Nanobody variants against a RelE family toxin

The target was a RelE family protein, the toxin component of a toxin-antitoxin system. Its binding site comprised the N-terminal strand and following helix, together with neighbouring strands, helices and loops.

Target sequence: MEALFEAAFLKAVRKHAAIRKLVQKKVDMIIEDPVAVGEPLKGNWQGFYSCPVKRNFIIIYLYCDVCRKKGDDVVVACSDCERNQDHTIKFVLLAPHDKAYGK

Starting nanobody sequence: QVQLQESGGGLVQPGSSLRLSCAASGFNFEKSYMHWVRQAPGKGPEWVSIIFGRRGATNYATSVKGRFSISRDNPSKTLYLQMNSLRPEDSAVYYCARGGYLRVLDDDDERAFDYRGQGTQVTVSS

The predicted pose of the binder on its target:
Amino acid sequence: MEALFEAAFLKAVRKHAAIRKLVQKKVDMIIEDPVAVGEPLKGNWQGFYSCPVKRNFIIIYLYCDVCRKKGDDVVVACSDCERNQDHTIKFVLLAPHDKAYGK
Amino acid sequence: QVQLQESGGGLVQPGSSLRLSCAASGFNFEKSYMHWVRQAPGKGPEWVSIIFGRRGATNYATSVKGRFSISRDNPSKTLYLQMNSLRPEDSAVYYCARGGYLRVLDDDDERAFDYRGQGTQVTVSS
Repeated sequence: MEALFEAAFLKAVRKHAAIRKLVQKKVDMIIEDPVAVGEPLKGNWQGFYSCPVKRNFIIIYLYCDVCRKKGDDVVVACSDCERNQDHTIKFVLLAPHDKAYGK
Repeated sequence: QVQLQESGGGLVQPGSSLRLSCAASGFNFEKSYMHWVRQAPGKGPEWVSIIFGRRGATNYATSVKGRFSISRDNPSKTLYLQMNSLRPEDSAVYYCARGGYLRVLDDDDERAFDYRGQGTQVTVSS
């Protein structure tokens, strides 16, 4: 399984250095079983998966094998989609989770 | 080959609005997700916003969420950033960029952004 990390994900990991080790642990779990570990998103986020990190953050990622198999690649529109082989996971965003619950 | 050209910046008062544009050429714009990134003097680049594919998902830095809106027009190959309720801390050179991927957690994430333009200056002063 090859893992790719988007610039926005990397900037967020650097910004939130206190949870870096926990983020790495979740990244490793997702790499082992991307379909079982996360939940598929819907709507504008169709084609993406999410996985919580503590109560405070969420990882958003793509599993390219499923993305292509379901035809979601035309919605996600990755510029490198045809270059990627099977067994590729793209970590796209690390976003605060608690803002959805703090209203 | 790949060209990105930002425009629409200016000098404005706090609370004003501006709309930035990014003209793209030399790549398949419709199949590329895009970022806005800004850089204030003496600081490193700050990620602002992302938009995926054709009217795909969007996300924003917490500092601009609710005030800024990213959009795109695929036929004209143009990316936009609508900036409302501008504040002095929004003053920066704004760049559009194609995103990219690194294979490891790397401490030089700027290499993943594909900057090609000169940027556009936004100055918000009282």

All structures and binding outcomes described here were computed, not measured. Residues were numbered sequentially along each chain, without an antibody numbering scheme. Each step was made on, and compared with, the working design, meaning the best binder up to that point.

1. L102G removed a CDR3 side chain. The leucine had rested against target Leu10, with its backbone hydrogen-bonded to that of target Phe5. Following L102G, the complex was predicted to be more stable, and the mutation was kept. Glycine preserved the backbone bond and binder Asp107 came against Leu10, although binder Gly100 lost a hydrogen bond to target Glu6. Backbone pairing apparently mattered more here than side-chain packing.

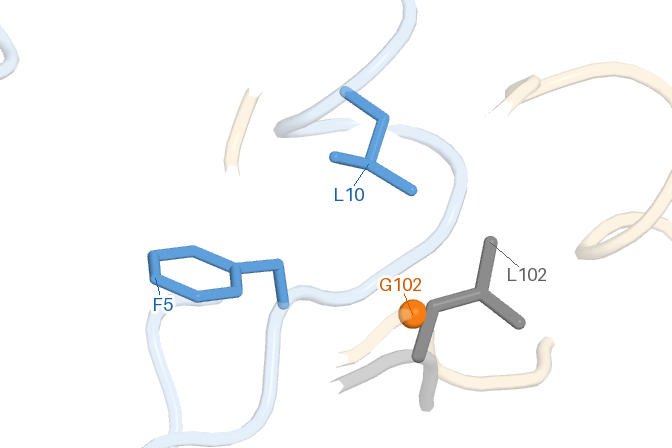
L102G beside target Phe5 and Leu10, with the old side chain in gray, the new residue in orange and target residues in blue. Throughout, dashed lines are the polar contacts of just the one model drawn; the text goes by what most predictions agree on, which may be fewer bonds.

2. G100I replaced a CDR3 glycine whose backbone had hydrogen-bonded to that of target Ala7. The modelled complex bearing G100I was likely far looser than with the working design, so Gly100 stayed. No reliable binding pose emerged, leaving no contacts to interpret. A branched side chain may have lacked room, or disfavoured a backbone shape that glycine allowed.

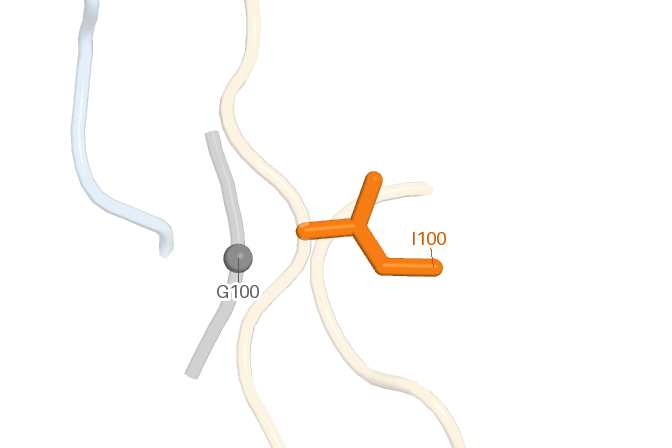
G100I in the binder, with no target residue near enough to be drawn.

3. Y33W enlarged a CDR1 ring that had lain against target Glu6 and Cys78. Predicted affinity increased relative to the working design, and Y33W was carried forward. Tryptophan kept both contacts, reached target Leu62 and Val92, and hydrogen-bonded to the backbone of target Val76. Binder Leu105 also met target Val13. The indole probably filled this largely nonpolar patch better while offering its NH to a backbone carbonyl.

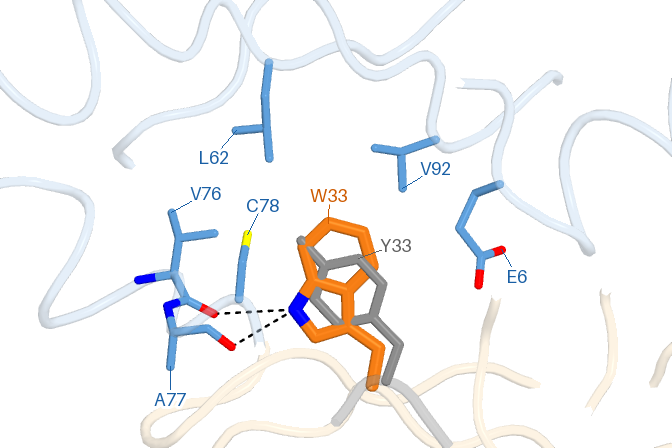
Y33W among target Glu6, Leu62, Val76, Ala77, Cys78 and Val92.

4. F113W enlarged a CDR3 ring that had touched Ala7, Ala8 and Lys11 on the target helix. The affinity prediction for F113W was a decline from the working design, and Phe113 was retained. Tryptophan held the alanines but lost Lys11, and binder Arg54 lost its hydrogen bond to the backbone of target Val74. New contacts from binder Asn59 and Gly100 did not appear to compensate. The larger ring probably sat less well against the helix.

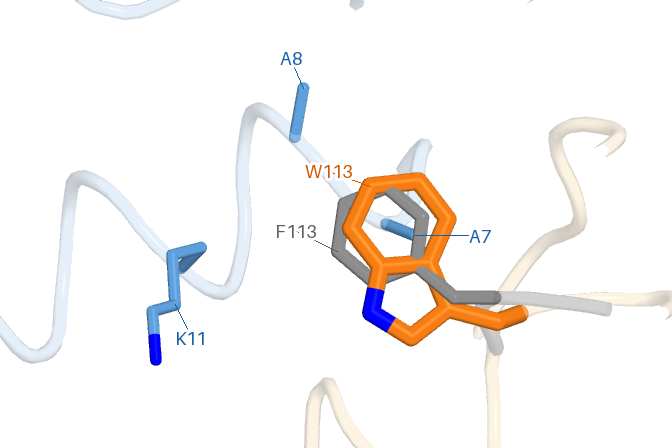
F113W beside target Ala7, Ala8 and Lys11.

5. Y101S changed a CDR3 tyrosine that had spanned Leu4, Phe5, Glu6 and Lys90 on the target strands. Following Y101S, the modelled complex was far less stable, and the mutation was dropped. Serine offered only a hydrogen bond to Glu6. Binder His35 also lost its hold on target Glu6 and Ala8. A small polar side chain seemed unable to replace the broad surface of the ring.

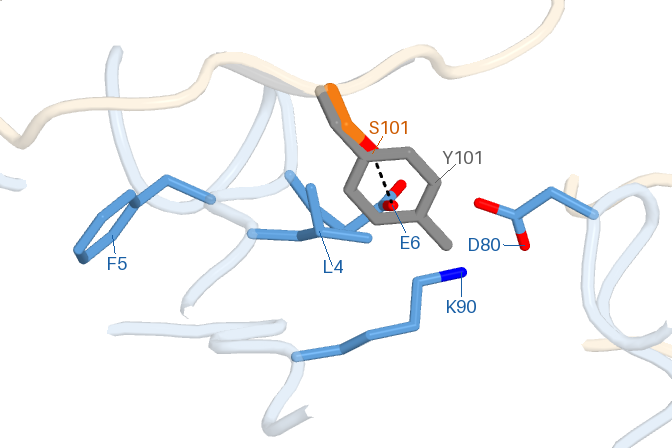
Y101S with target Leu4, Phe5, Glu6, Asp80 and Lys90.

6. D109S neutralized a CDR3 aspartate that had touched target Leu10 and Lys11 and formed salt bridges with Lys11 and Arg14. The modelled complex bearing D109S was likely about as tight as with the working design, which was left unchanged. Serine kept the packing without the salt bridges. Those bridges may have contributed little overall, as often happens when water competes for charged groups.

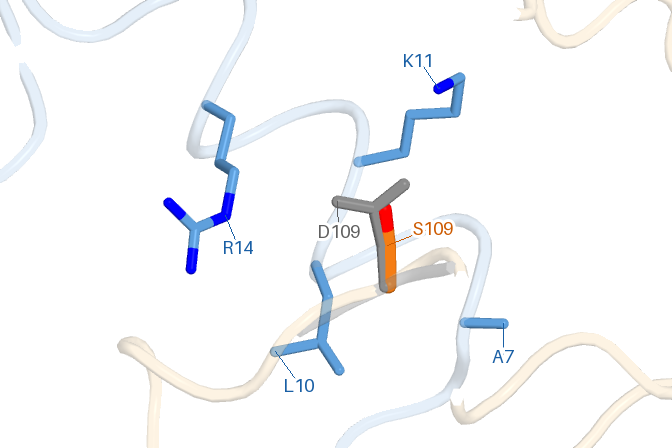
D109S near target Ala7, Leu10, Lys11 and Arg14.

7. W33L, T58M and D109L were made together. Binder Trp33 had contacted target Glu6, Leu62, Val76, Cys78 and Val92; Thr58 in CDR2 had grazed target Trp45; and Asp109 had engaged target Leu10, Lys11 and Arg14. Predicted affinity decreased sharply relative to the working design, and none was kept. Leu33 reached only Glu6, Met58 remained peripheral, and Leu109 touched Lys11 without salt bridges. Given steps 3 and 6, loss of the indole was a plausible main cause, though this step did not isolate it.

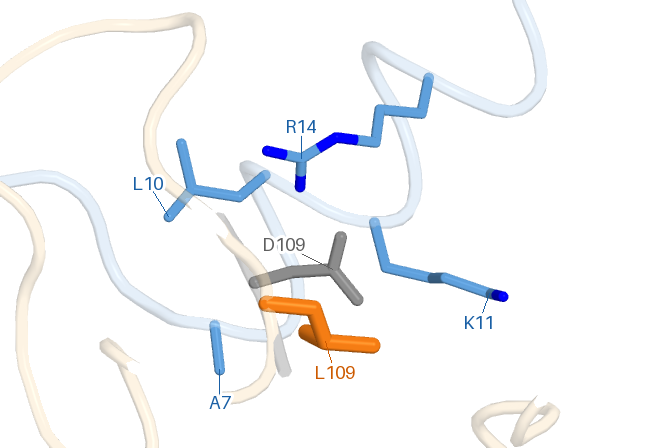
D109L near target Ala7, Leu10, Lys11 and Arg14.

8. K31R in CDR1 was combined with F52L and R55G in CDR2. Lys31 had touched target Ser79 and paired with its backbone; Phe52 had lain against target Trp45, Phe48, Val92 and Leu93; and Arg55 had touched target Val75. The affinity prediction was an improvement over the working design, and all three mutations were adopted. Arg31 kept the Ser79 contacts, extended along target Ala77 and Cys78, and hydrogen-bonded to the Cys78 backbone. Leu52 retained only Phe48, and Gly55 made no lasting contact. Meanwhile, binder Trp33 exchanged target Leu62 for Phe48, while binder Trp47 and Arg54 picked up Leu93 and Val75, respectively. The added loop contacts and this repacking may both have helped, but no single mutation could be credited.

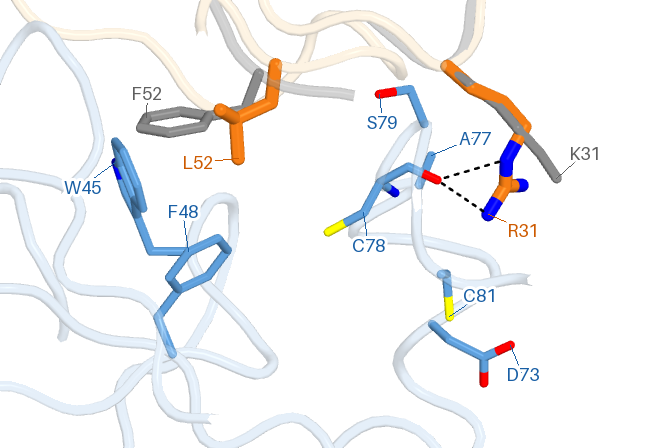
K31R and F52L with target Trp45, Phe48, Asp73, Ala77, Cys78, Ser79 and Cys81.

9. D106L replaced a CDR3 aspartate that had formed a salt bridge with target Arg20. Following D106L, the complex was predicted to be about equally stable, and Asp106 stayed. Leucine leaned against the same arginine. Nonpolar contact may have offset the lost charge pair, or neither interaction contributed much.

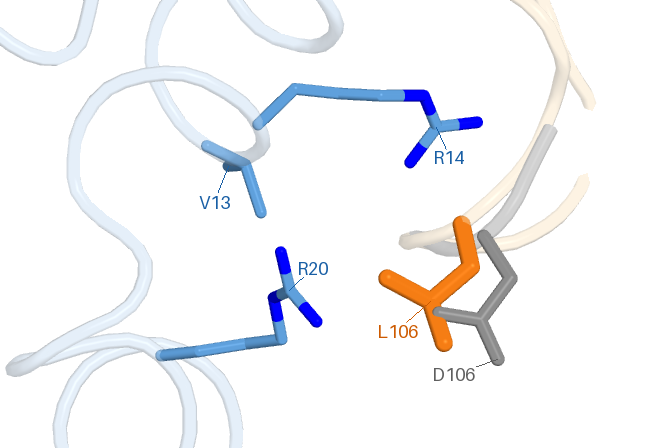
D106L near target Val13, Arg14 and Arg20.

10. A57Y in CDR2 accompanied Y101T and R103Q in CDR3. Binder Ala57 had touched target Trp45; binder Tyr101 had covered target Leu4, Phe5, Glu6 and Lys90; and Arg103 had touched Leu4 and formed a salt bridge with target Glu2. The modelled complex was likely far looser than with the working design, and the set was discarded. The binder could not be placed reliably, so contacts offered no explanation. Losing the ring at 101 probably hurt, as in step 5, but crowding at 57 or the missing charge at 103 could also have contributed.

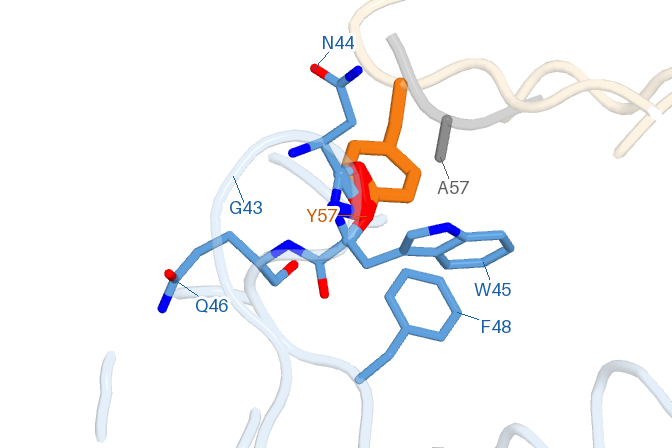
A57Y beside target Gly43, Asn44, Trp45, Gln46 and Phe48.

11. G102F added a ring to the CDR3 glycine whose only contact had been its backbone hydrogen bond with target Phe5. With the working design as reference, computed affinity decreased greatly, and Gly102 remained. Phenylalanine kept that bond and touched target Leu10, but neighbouring binder Tyr101 lost Phe5 and met target Asp80. Binder Arg31 and Arg54 also lost contacts. Together with step 1, this suggested that bulk here disturbed the seating of the binder, outweighing any benefit from touching Leu10.

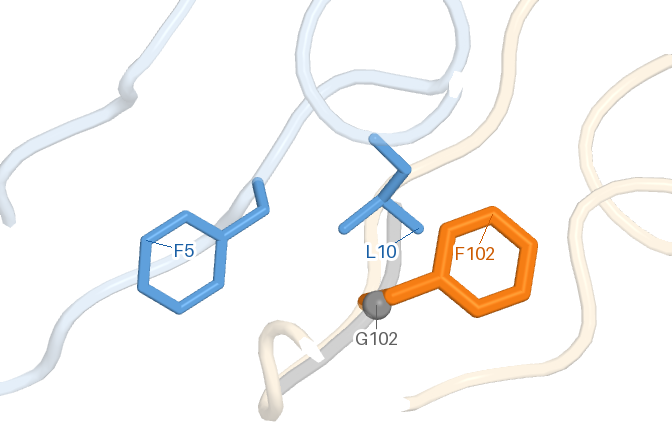
G102F beside target Phe5 and Leu10.

12. D109E lengthened the CDR3 acid that had touched target Leu10 and Lys11 and paired with the charges of Lys11 and Arg14. The affinity prediction for D109E showed no real departure from the working design, which kept Asp109. Glutamate preserved these interactions and added packing against Arg14, while binder Leu105 and Asp107 lost target Val13 and Leu10, respectively. As with serine, the position appeared tolerant of a different polar side chain.

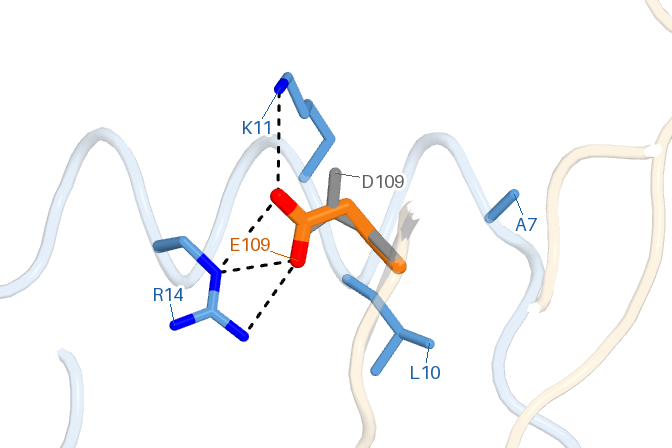
D109E near target Ala7, Leu10, Lys11 and Arg14.

13. V104I slightly extended a CDR3 valine that had only brushed target Phe5 and Leu10. Following V104I, the modelled complex was about as stable as before, and the mutation was not taken up. Isoleucine made the same marginal contacts, so the extra carbon probably neither filled useful space nor crowded its neighbours.

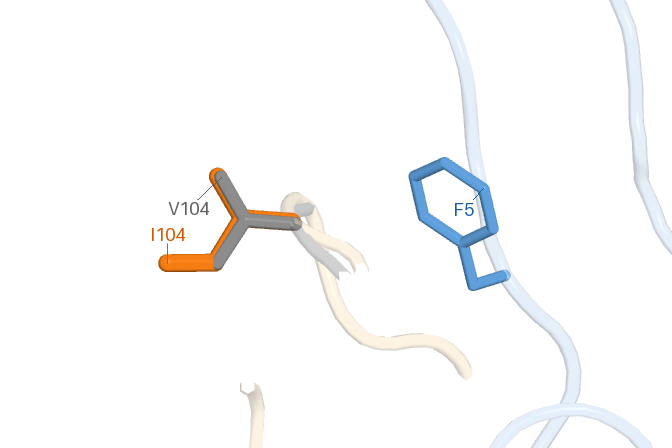
V104I beside target Phe5.

14. H35Y in CDR1 was made with D107R and A112S in CDR3. His35 had hydrogen-bonded to target Glu6 and touched target Ala8, while Asp107 and Ala112 had rested against target Leu10 and Ala7, respectively. The modelled complex bearing these mutations was likely much looser than with the working design, and none was retained. Tyr35 still bonded to Glu6 and touched Ala8, but Arg107 scarcely reached Leu10 and Ser112 had no persistent contact. Binder Trp33 also lost Glu6. Crowding around Glu6 and poorer packing along the helix were both plausible causes, and could not be separated.

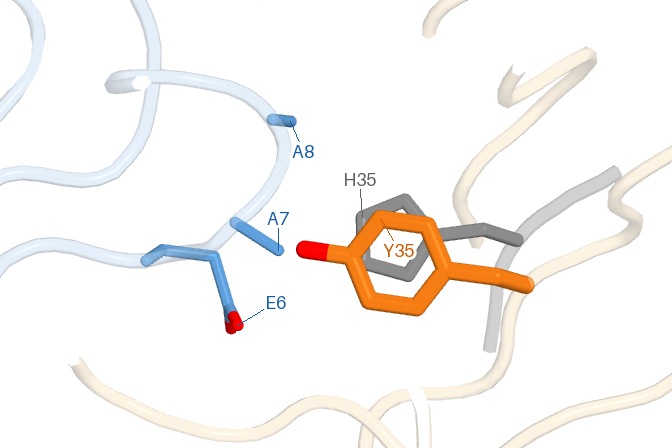
H35Y beside target Glu6, Ala7 and Ala8.

15. V104W placed a large ring at the CDR3 position where valine had grazed target Phe5 and Leu10. Predicted affinity decreased relative to the working design, and Val104 stayed. Tryptophan contacted target Phe5, Phe9, Val13, Val23 and Gln24, with a hydrogen bond to Gln24. However, binder Leu105 lost Phe5, Val13 and Gln24. The ring apparently competed for a patch that its neighbour had filled more effectively.

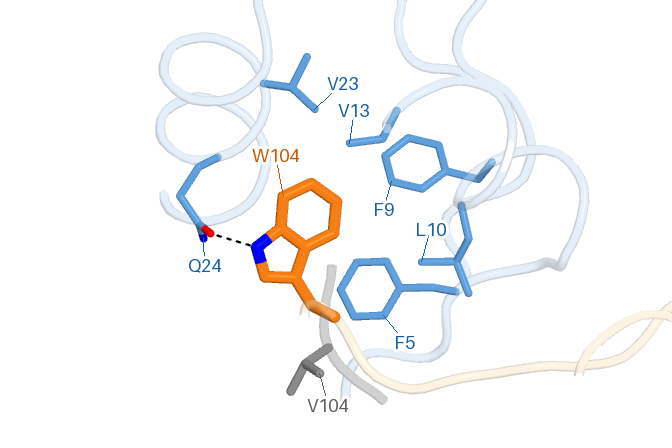
V104W among target Phe5, Phe9, Leu10, Val13, Val23 and Gln24.

16. R31K and W33N in CDR1 were combined with R54K in CDR2. Arg31 had lain along target Ala77 to Ser79. Trp33 had touched target Glu6, Phe48, Cys78 and Val92 and bonded to the backbone of target Val76 and Ala77. Arg54 had touched target Val75 and Ala77 and bonded to the Val74 backbone. The affinity prediction was a steep decline from the working design, and the set was dropped. Lys31 lost Ala77 and the hydrogen bond to Cys78, Asn33 only hydrogen-bonded to Glu6, and Lys54 kept only Ala77. The combined loss of packing and backbone bonds was the probable cause, with each mutation's share unresolved.

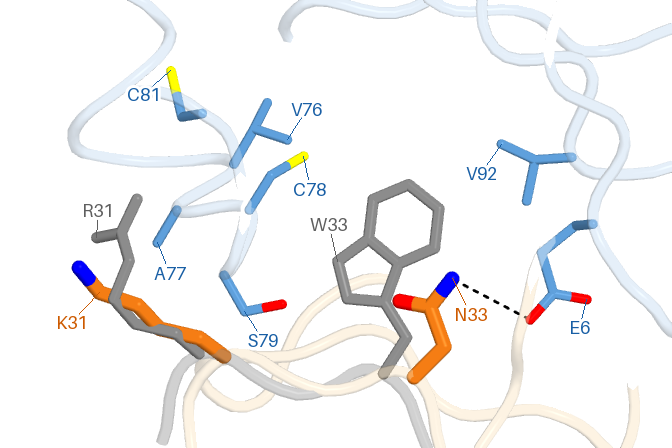
R31K and W33N with target Glu6, Val76, Ala77, Cys78, Ser79, Cys81 and Val92.

The best design overall was the working design from step 8, carrying K31R, Y33W, F52L, R55G and L102G. It was predicted to bind far better than the starting nanobody, and its interface was modelled with confidence.

Final nanobody sequence: QVQLQESGGGLVQPGSSLRLSCAASGFNFERSWMHWVRQAPGKGPEWVSIILGRGGATNYATSVKGRFSISRDNPSKTLYLQMNSLRPEDSAVYYCARGGYGRVLDDDDERAFDYRGQGTQVTVSS

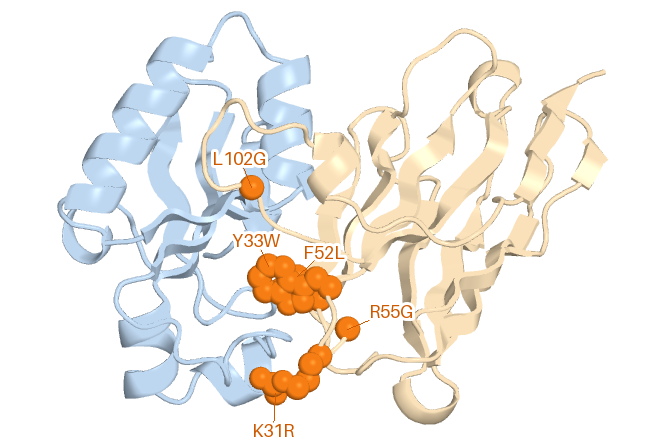
The whole final complex, with the target in pale blue, the binder in pale orange and side chains that differ from the start as orange spheres.

The predictions favoured a CDR3 lying close against the target's N-terminal strand. Glycines at binder positions 100 and 102 paired with the target backbone, and the tyrosine between them covered the strand surface. Along the target helices, Leu105 occupied a mostly nonpolar patch, and phenylalanine suited binder position 113 better than tryptophan. Individual salt bridges from binder positions 106 and 109 appeared dispensable.

In CDR1, the predictions favoured tryptophan at 33, which combined nonpolar packing with hydrogen bonding to the target backbone. The best design also had arginines at 31 and 54 bonding to the backbone of target Val74 to Ser79, histidine at 35 facing target Glu6, leucine at 52 and glycine at 55, although these positions were varied only in combinations. The changes to avoid, by these predictions, were bulk at binder positions 100 and 102, loss of the rings at 33 and 101, and tryptophan at 104 or 113.